The target was a flagellar associated protein from Scenedesmaceae, possibly a single domain of it, with the sequence: MSCSPNKADKDPQLEESDFDRETARLTVRMLTARAAGVVLQNVAQVDDFKAAWLQEHFKQNPPIEGNDFLTNLLEANPVYATDPYTGAAYHINPAAIASAVLVTREALAAKLSKSITPNVQGANISIMRSHLERHTYVSGSNDYVKPSFRQYRNRRQPQQERLTQ

The starting binder was a nanobody (VHH), with the sequence: QVQLQESGGGLVQAGGSLRLSCAASGTISGVINDGWYRQAPGKQREWVAGIDLGGSAEYADFVKGRFTISRDNAKNTVFLQMNSLKPEDTAVYYCNREIFTPEEYLNPWGKGTQVTVSS

Computed backbone of the complex, before any changes:
Amino acid sequence: MSCSPNKADKDPQLEESDFDRETARLTVRMLTARAAGVVLQNVAQVDDFKAAWLQEHFKQNPPIEGNDFLTNLLEANPVYATDPYTGAAYHINPAAIASAVLVTREALAAKLSKSITPNVQGANISIMRSHLERHTYVSGSNDYVKPSFRQYRNRRQPQQERLTQ
Amino acid sequence: QVQLQESGGGLVQAGGSLRLSCAASGTISGVINDGWYRQAPGKQREWVAGIDLGGSAEYADFVKGRFTISRDNAKNTVFLQMNSLKPEDTAVYYCNREIFTPEEYLNPWGKGTQVTVSS
Repeated sequence: MSCSPNKADKDPQLEESDFDRETARLTVRMLTARAAGVVLQNVAQVDDFKAAWLQEHFKQNPPIEGNDFLTNLLEANPVYATDPYTGAAYHINPAAIASAVLVTREALAAKLSKSITPNVQGANISIMRSHLERHTYVSGSNDYVKPSFRQYRNRRQPQQERLTQ
Repeated sequence: QVQLQESGGGLVQAGGSLRLSCAASGTISGVINDGWYRQAPGKQREWVAGIDLGGSAEYADFVKGRFTISRDNAKNTVFLQMNSLKPEDTAVYYCNREIFTPEEYLNPWGKGTQVTVSS
């Protein structure tokens, strides 16, 4: 009977836990923002007044704040308002809206969990294929033909990736 | 398609009571809010009471202490118990439901039930 210790003094579970915790936090914030956008879009197709209220509330309490946004929304007071043009009475319950965001972000999380690995793998393959196709060297009597901008390929206006968020 | 059907309206003397029911078709899944509204002749529709997903109820000031909203999730039915009725409560009462799924928001209305309170 023998033991084969793999690690001396480091607790890799602690370091991975810190990374995983931060990654989960960022993911939840992103999913919350996306879910709030879906809620706003769906409401806007049906109820312009509620959509306007939601849009203004989101400006003051950005959904990218994640769980803090939802906690604040659950604590917000109900809104009783009259549409000044139609005179219709409206009751807006922030807790119901928070419930909609919660349900929606859970659905988005499940969708992301299913798709994230194959999408990343596919993107990696696509990036590497494009790189290899653009960087071809031709061997000859001079041993090396330096790729040039004019010789490599006809330049087209590529879709630019934004460096800012 | 979600349909709402009110019942339980009628003629009642001041001080009396009525219980309105709102039967909903379809699944209760995705429901985030149920409410009662009313519209008197020549007036705008106004909110009366609401009940959210968690069962928390809210009331307009003019009905507090007299009306009680409740929901039976198993029967997919929302109730409005109206006590101590006044002639000012005379109106058509509508139920309204908010349904949210990741794909859509639905806000159906019932056809309404008449409540008439005589002095």

Residues are numbered sequentially along each chain, without an antibody numbering scheme. The site on the target was largely helical, comprising Val38, Val39, Asn42, Val43, Val46 and Lys50 on one stretch and Ala95, Ala96, Ile97, Ser99, Ala100, Val103, Thr104 and Ala107 on another. Strand residues Thr82, Gly87, Ala89 and His91 and loop residues Asp47, Pro78 and Asn93 completed it. All structures and effects on binding described here came from computation, and none was measured experimentally. Each step was made on the best design so far, the running best, and compared with it.

When it came to the first mutation, p.Glu103Lys in CDR3, predicted binding to the target got worse. The glutamate had only grazed target Asn42, and the lysine variant could not be placed reliably. So marginal a contact did not explain the loss, although charge reversal near a site containing Lys50 may have contributed. The starting design was retained.

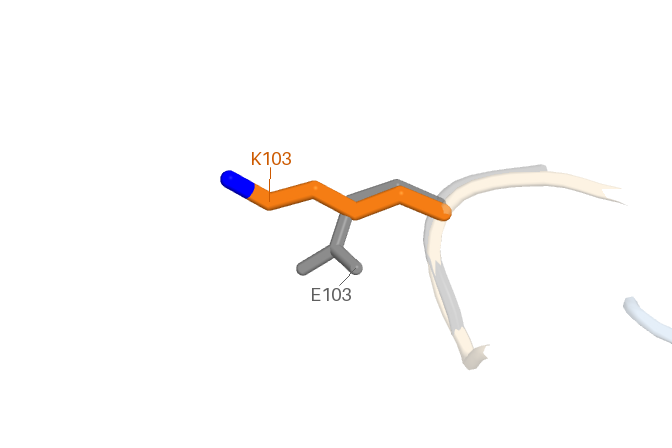
Binder p.Glu103Lys, with the old side chain in gray and the new in orange; target residues, blue in these close-ups, are too distant to be drawn here. Dashes in these pictures mark polar contacts in a single prediction; a bond that most other predictions lack is treated as absent in the text.

With p.Glu58Ile in place in CDR2, the binder appeared, in the prediction, to underperform the running best. Glu58 had formed a hydrogen bond with His91 on a target strand, and the variant had no dependable pose. An isoleucine side chain cannot form hydrogen bonds, which suggested that this edge of the site suited a polar partner. Glu58 stayed.

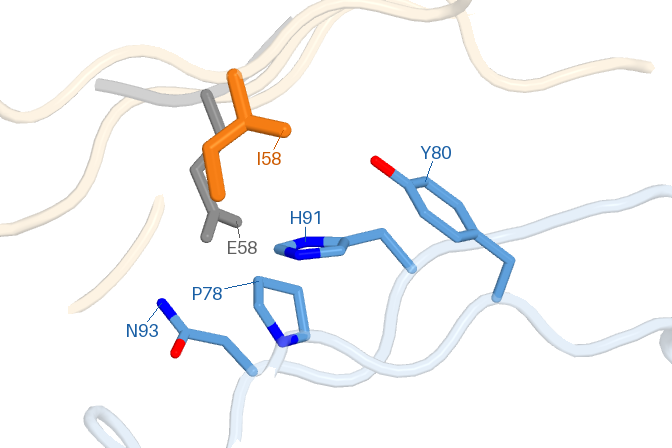
Binder p.Glu58Ile with target Pro78, Tyr80, His91 and Asn93.

With p.Asn107Ile in CDR3, the design was predicted to rank below the running best as a binder. The asparagine had lain in faint contact with target Val46, Asp47 and Lys50, whereas the variant's placement was uncertain. A branched hydrocarbon may have been a poor neighbour for the charged residues, and the mutation was dropped.

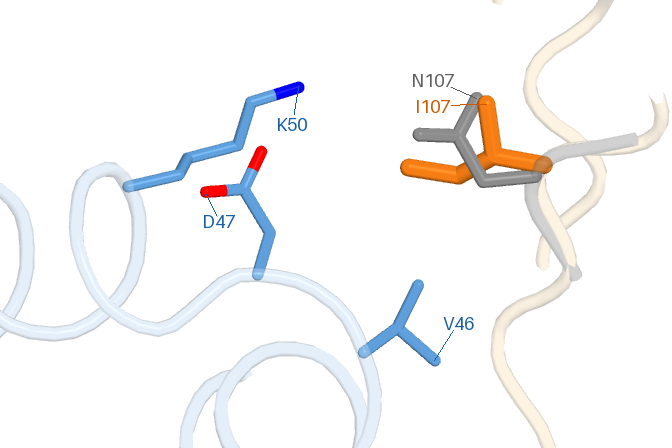
Binder p.Asn107Ile with target Val46, Asp47 and Lys50.

Under p.Tyr105His, also in CDR3, computed affinity for the target went down sharply. Tyr105 had rested against target Asn42, Val43 and Val46 and formed a hydrogen bond with Lys50. No reliable pose emerged for histidine, whose smaller, more polar ring probably could neither cover the valines as well nor reach the lysine. The tyrosine was kept.

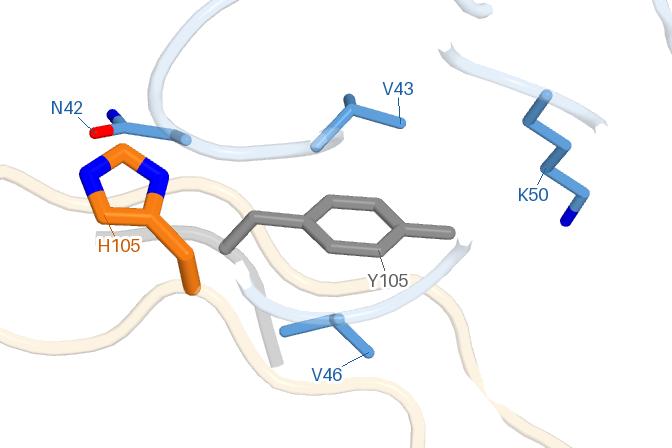
Binder p.Tyr105His, laid onto the earlier design's pose, with target Asn42, Val43, Val46 and Lys50.

Introducing p.Phe100Tyr into CDR3 raised the binder's predicted affinity. Phenylalanine had packed against target Val39, Asn42 and Ala100. Tyrosine preserved those contacts and added hydrogen bonds to the backbone of Val39 and to Asn42 and Thr104. The hydroxyl thus seemed to engage polar groups around a hydrophobic patch without sacrificing the ring's fit. This variant became the running best.

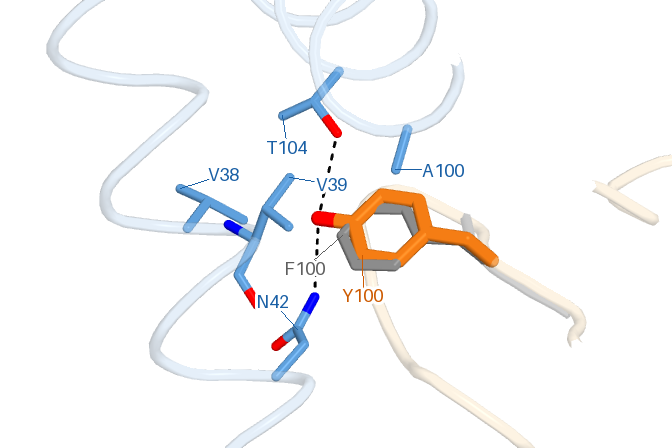
Binder p.Phe100Tyr with target Val38, Val39, Asn42, Ala100 and Thr104.

As for p.Glu104Tyr in CDR3, modelled binding stayed about where it was. Both side chains merely brushed target Asn42, so the aromatic ring evidently found no new surface to cover, and the charge seemed dispensable. The mutation was not carried forward.

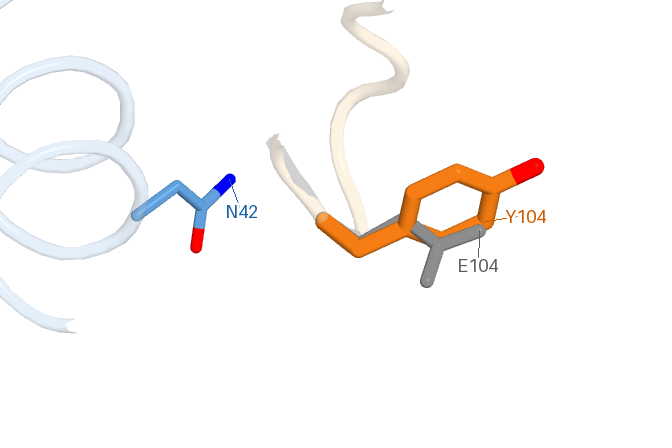
Binder p.Glu104Tyr with target Asn42.

With p.Pro102Ala in place in CDR3, the modelled binder appeared to fall far short of the running best. Pro102 had packed against target Thr104 and Ala107 while its backbone formed a hydrogen bond with Asn42. The alanine variant lacked a trustworthy pose. Proline both offers a nonpolar ring and restricts the backbone, so the mutation may have cost packing and loop shape together. It was discarded.

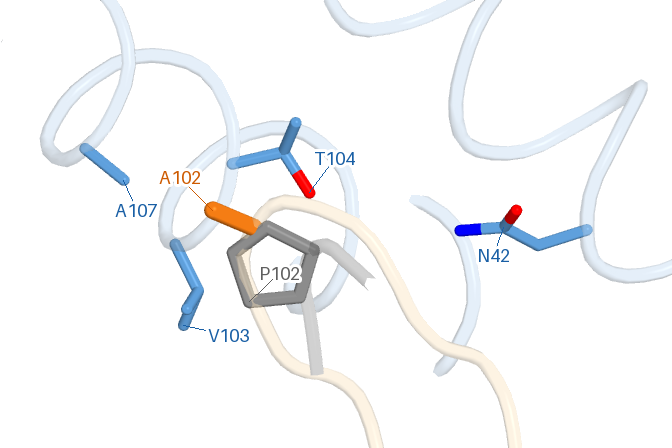
Binder p.Pro102Ala with target Asn42, Val103, Thr104 and Ala107.

With p.Asp52Leu in CDR2, the design was expected to rank above the running best as a binder. Aspartate had scarcely reached target Asn93 and Ala95, whereas leucine packed against Ala96. Elsewhere, binder Glu58 switched its hydrogen bond from His91 to Asn93, and binder Tyr100 lost its bonds to Asn42 and Thr104. A nonpolar side chain against the alanine-rich helix apparently mattered more than those bonds. Leu52 joined Tyr100 in the running best.

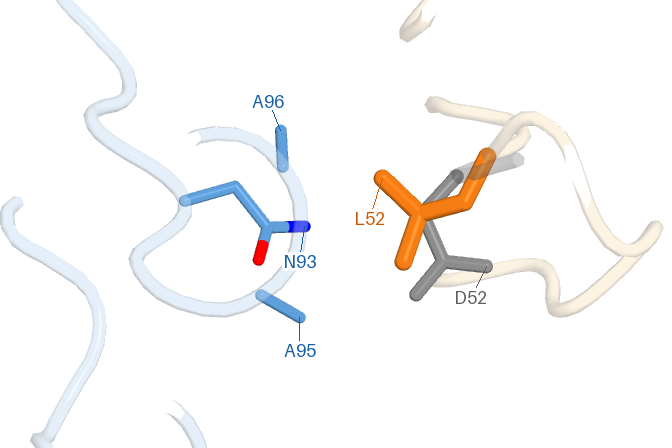
Binder p.Asp52Leu with target Asn93, Ala95 and Ala96.

Under p.Leu52Gly at the same position, predicted affinity went down. The packing against target Ala96 disappeared, and glycine made no persistent contact. Binder Tyr100 regained its hydrogen bonds to Asn42 and Thr104, while Glu58 lost its bond to Asn93. This supported the inference that leucine helped through its own nonpolar bulk, beyond simply removing a charge. Leu52 was retained.

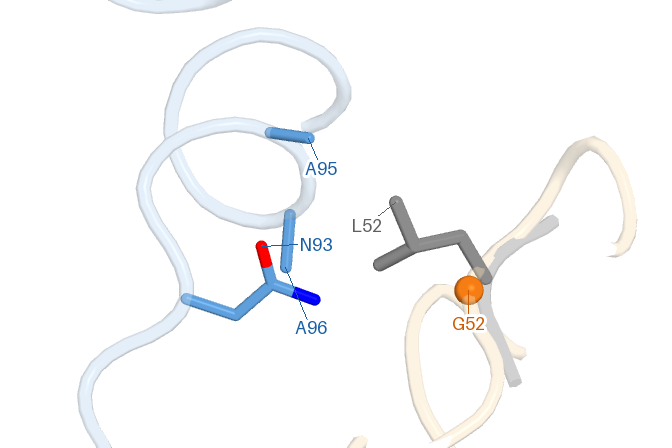
Binder p.Leu52Gly with target Asn93, Ala95 and Ala96.

Introducing p.Tyr105Arg into CDR3 greatly lowered the computed affinity. In the running best, the tyrosine lay against target Asn42, Val43, Val46 and Lys50, and the arginine variant could not be positioned with confidence. Like histidine, arginine was probably a poor cover for the valines, and it would also have brought a positive charge near Lys50. The running best was unchanged.

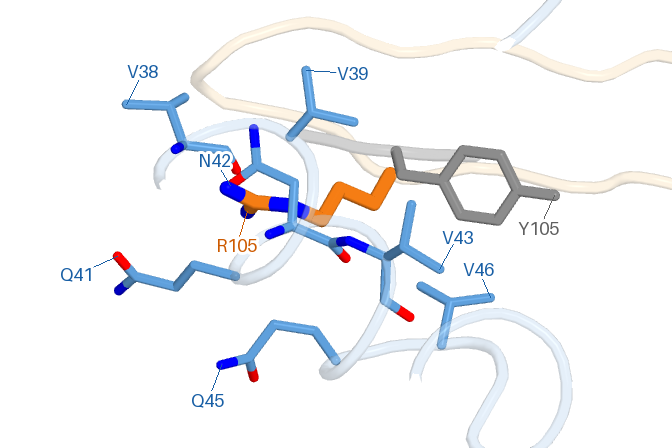
Binder p.Tyr105Arg, laid onto the earlier design's pose, with target Val38, Val39, Gln41, Asn42, Val43, Gln45 and Val46.

When it came to p.Tyr100Trp in CDR3, predicted binding got much worse. Tyrosine had by then been packing against target Val39, Val43, Ile97 and Ala100, and tryptophan kept these contacts except that Ala96 replaced Ile97. That small shift did not account for so large a loss, though the bulkier ring may have fitted poorly between the helices. Tyr100 remained.

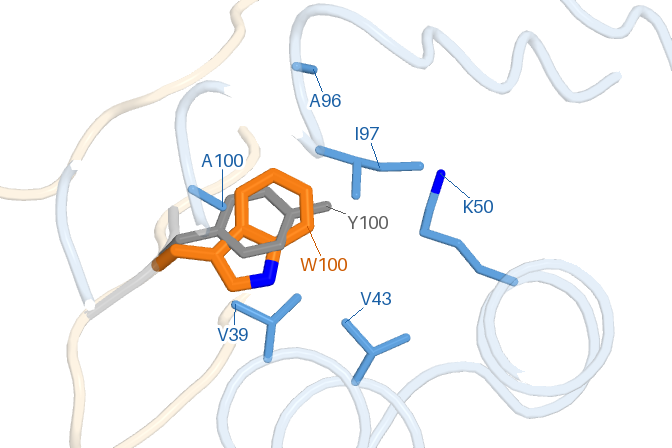
Binder p.Tyr100Trp with target Val39, Val43, Lys50, Ala96, Ile97 and Ala100.

With p.Val31Ile in place in CDR1, the binder appeared, by computation, to outbind the running best by a wide margin. Valine had made no lasting contact, but isoleucine packed against target Ala96, Ser99 and Val103. Binder Pro102 also gained contact with Val103, while binder Ile32 left Ala96 and Ser99 and Glu58 lost its bond to Asn93. The slightly longer side chain seemed to let CDR1 settle differently along the helix, with position 31 taking over from its neighbour. Ile31 was carried forward.

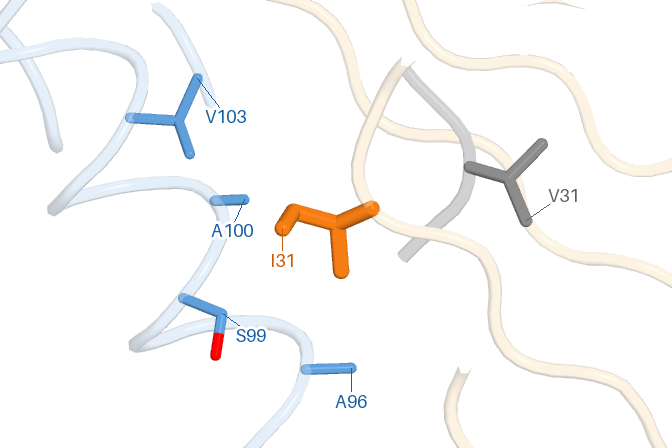
Binder p.Val31Ile with target Ala96, Ser99, Ala100 and Val103.

With p.Tyr100Leu in CDR3, the design was predicted to rank far below the running best as a binder. The tyrosine now contacted target Val39, Ala96 and Ala100, and leucine yielded no dependable pose. Taken with the phenylalanine and tryptophan variants, this suggested that hydrophobicity alone was insufficient and that a six-membered aromatic ring, preferably with a hydroxyl, fitted best. The mutation was set aside.

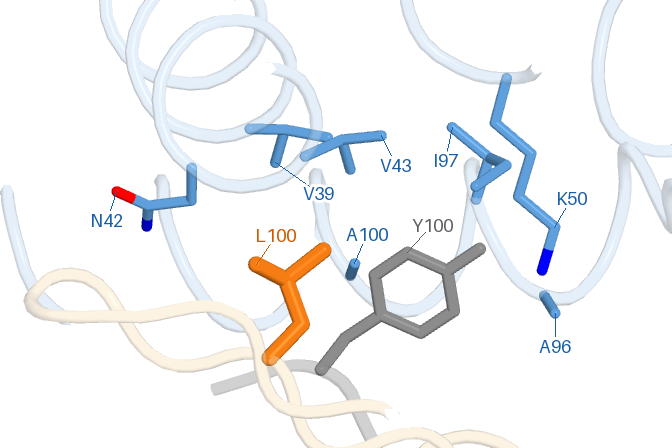
Binder p.Tyr100Leu with target Val39, Asn42, Val43, Lys50, Ala96, Ile97 and Ala100.

Under p.Tyr105Arg, now made in the design carrying Ile31, modelled affinity again went down steeply. Tyr105 had still been packed against target Asn42, Val43, Val46 and Lys50, and arginine once more left the pose uncertain. The gain in CDR1 evidently could not make up for losing this ring, so the tyrosine stayed.

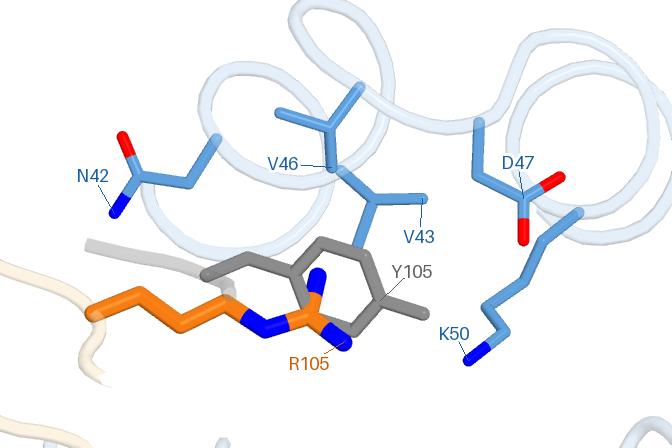
Binder p.Tyr105Arg with target Asn42, Val43, Val46, Asp47 and Lys50.

Introducing p.Thr101Gln into CDR3 markedly lowered the predicted affinity. Thr101 had formed a hydrogen bond to target Asn42 through its backbone, and the variant had no reliable placement. Because glutamine has the same backbone groups, that contact did not itself explain the result; the compact, branched threonine may have helped to shape the loop. It was retained.

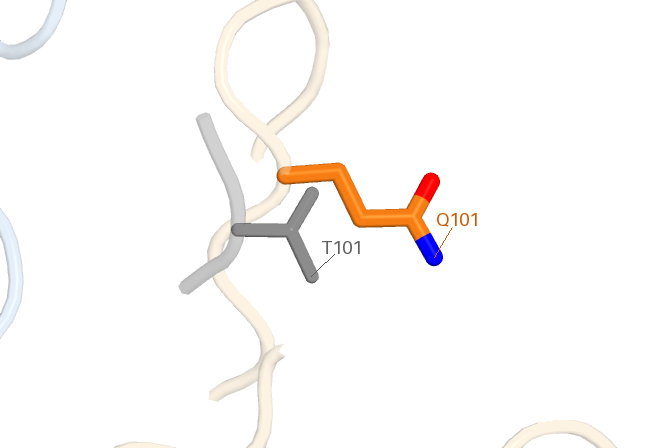
Binder p.Thr101Gln, with no target residue close enough to be drawn.

The best design overall carried p.Val31Ile/p.Asp52Leu/p.Phe100Tyr. It had a confidently modelled interface and was predicted to bind far better than the starting nanobody. Its sequence was: QVQLQESGGGLVQAGGSLRLSCAASGTISGIINDGWYRQAPGKQREWVAGILLGGSAEYADFVKGRFTISRDNAKNTVFLQMNSLKPEDTAVYYCNREIYTPEEYLNPWGKGTQVTVSS

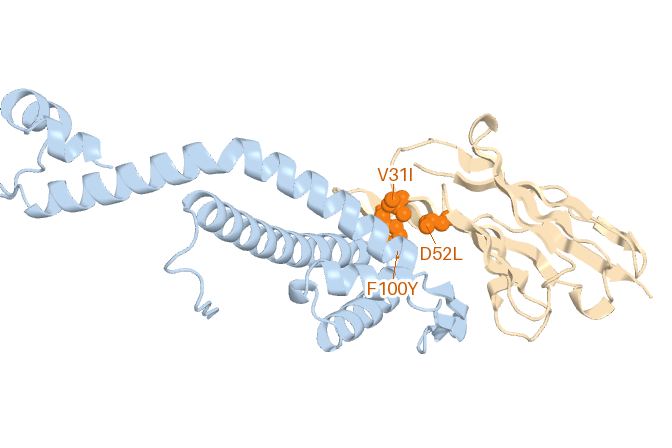
The final complex, with the target in pale blue, the binder in pale orange and the side chains that differ from the start as orange spheres.

For this target, the predictions favored close nonpolar packing on the helices, bordered by polar contacts. Binder positions 31 and 52 were best served by aliphatic side chains, isoleucine against target Ala96, Ser99 and Val103 and leucine against Ala95 and Ala96. In CDR3, tyrosine was preferred at position 100, over target Val39, Ala96 and Ala100, and at position 105, over Asn42, Val43, Val46 and Lys50. Between them, Thr101 and Pro102 presented backbone hydrogen bonds to Asn42, and the proline covered target Val103, Thr104 and Ala107.

At the margin, the predictions favored keeping binder Glu58, which in the final model bonded to target His91. The binder's Glu98 salt bridge to Lys50, Asn33 contact with Ala96, Trp47 contact with His91 and Arg45 backbone bond to Ala89 were also present, though untested by mutation. Position 104 tolerated tyrosine without benefit. The changes to avoid were tryptophan or leucine at 100, histidine or arginine at 105, glutamine at 101 and alanine at 102, and, less severely, glycine at 52, lysine at 103 and isoleucine at 58 or 107.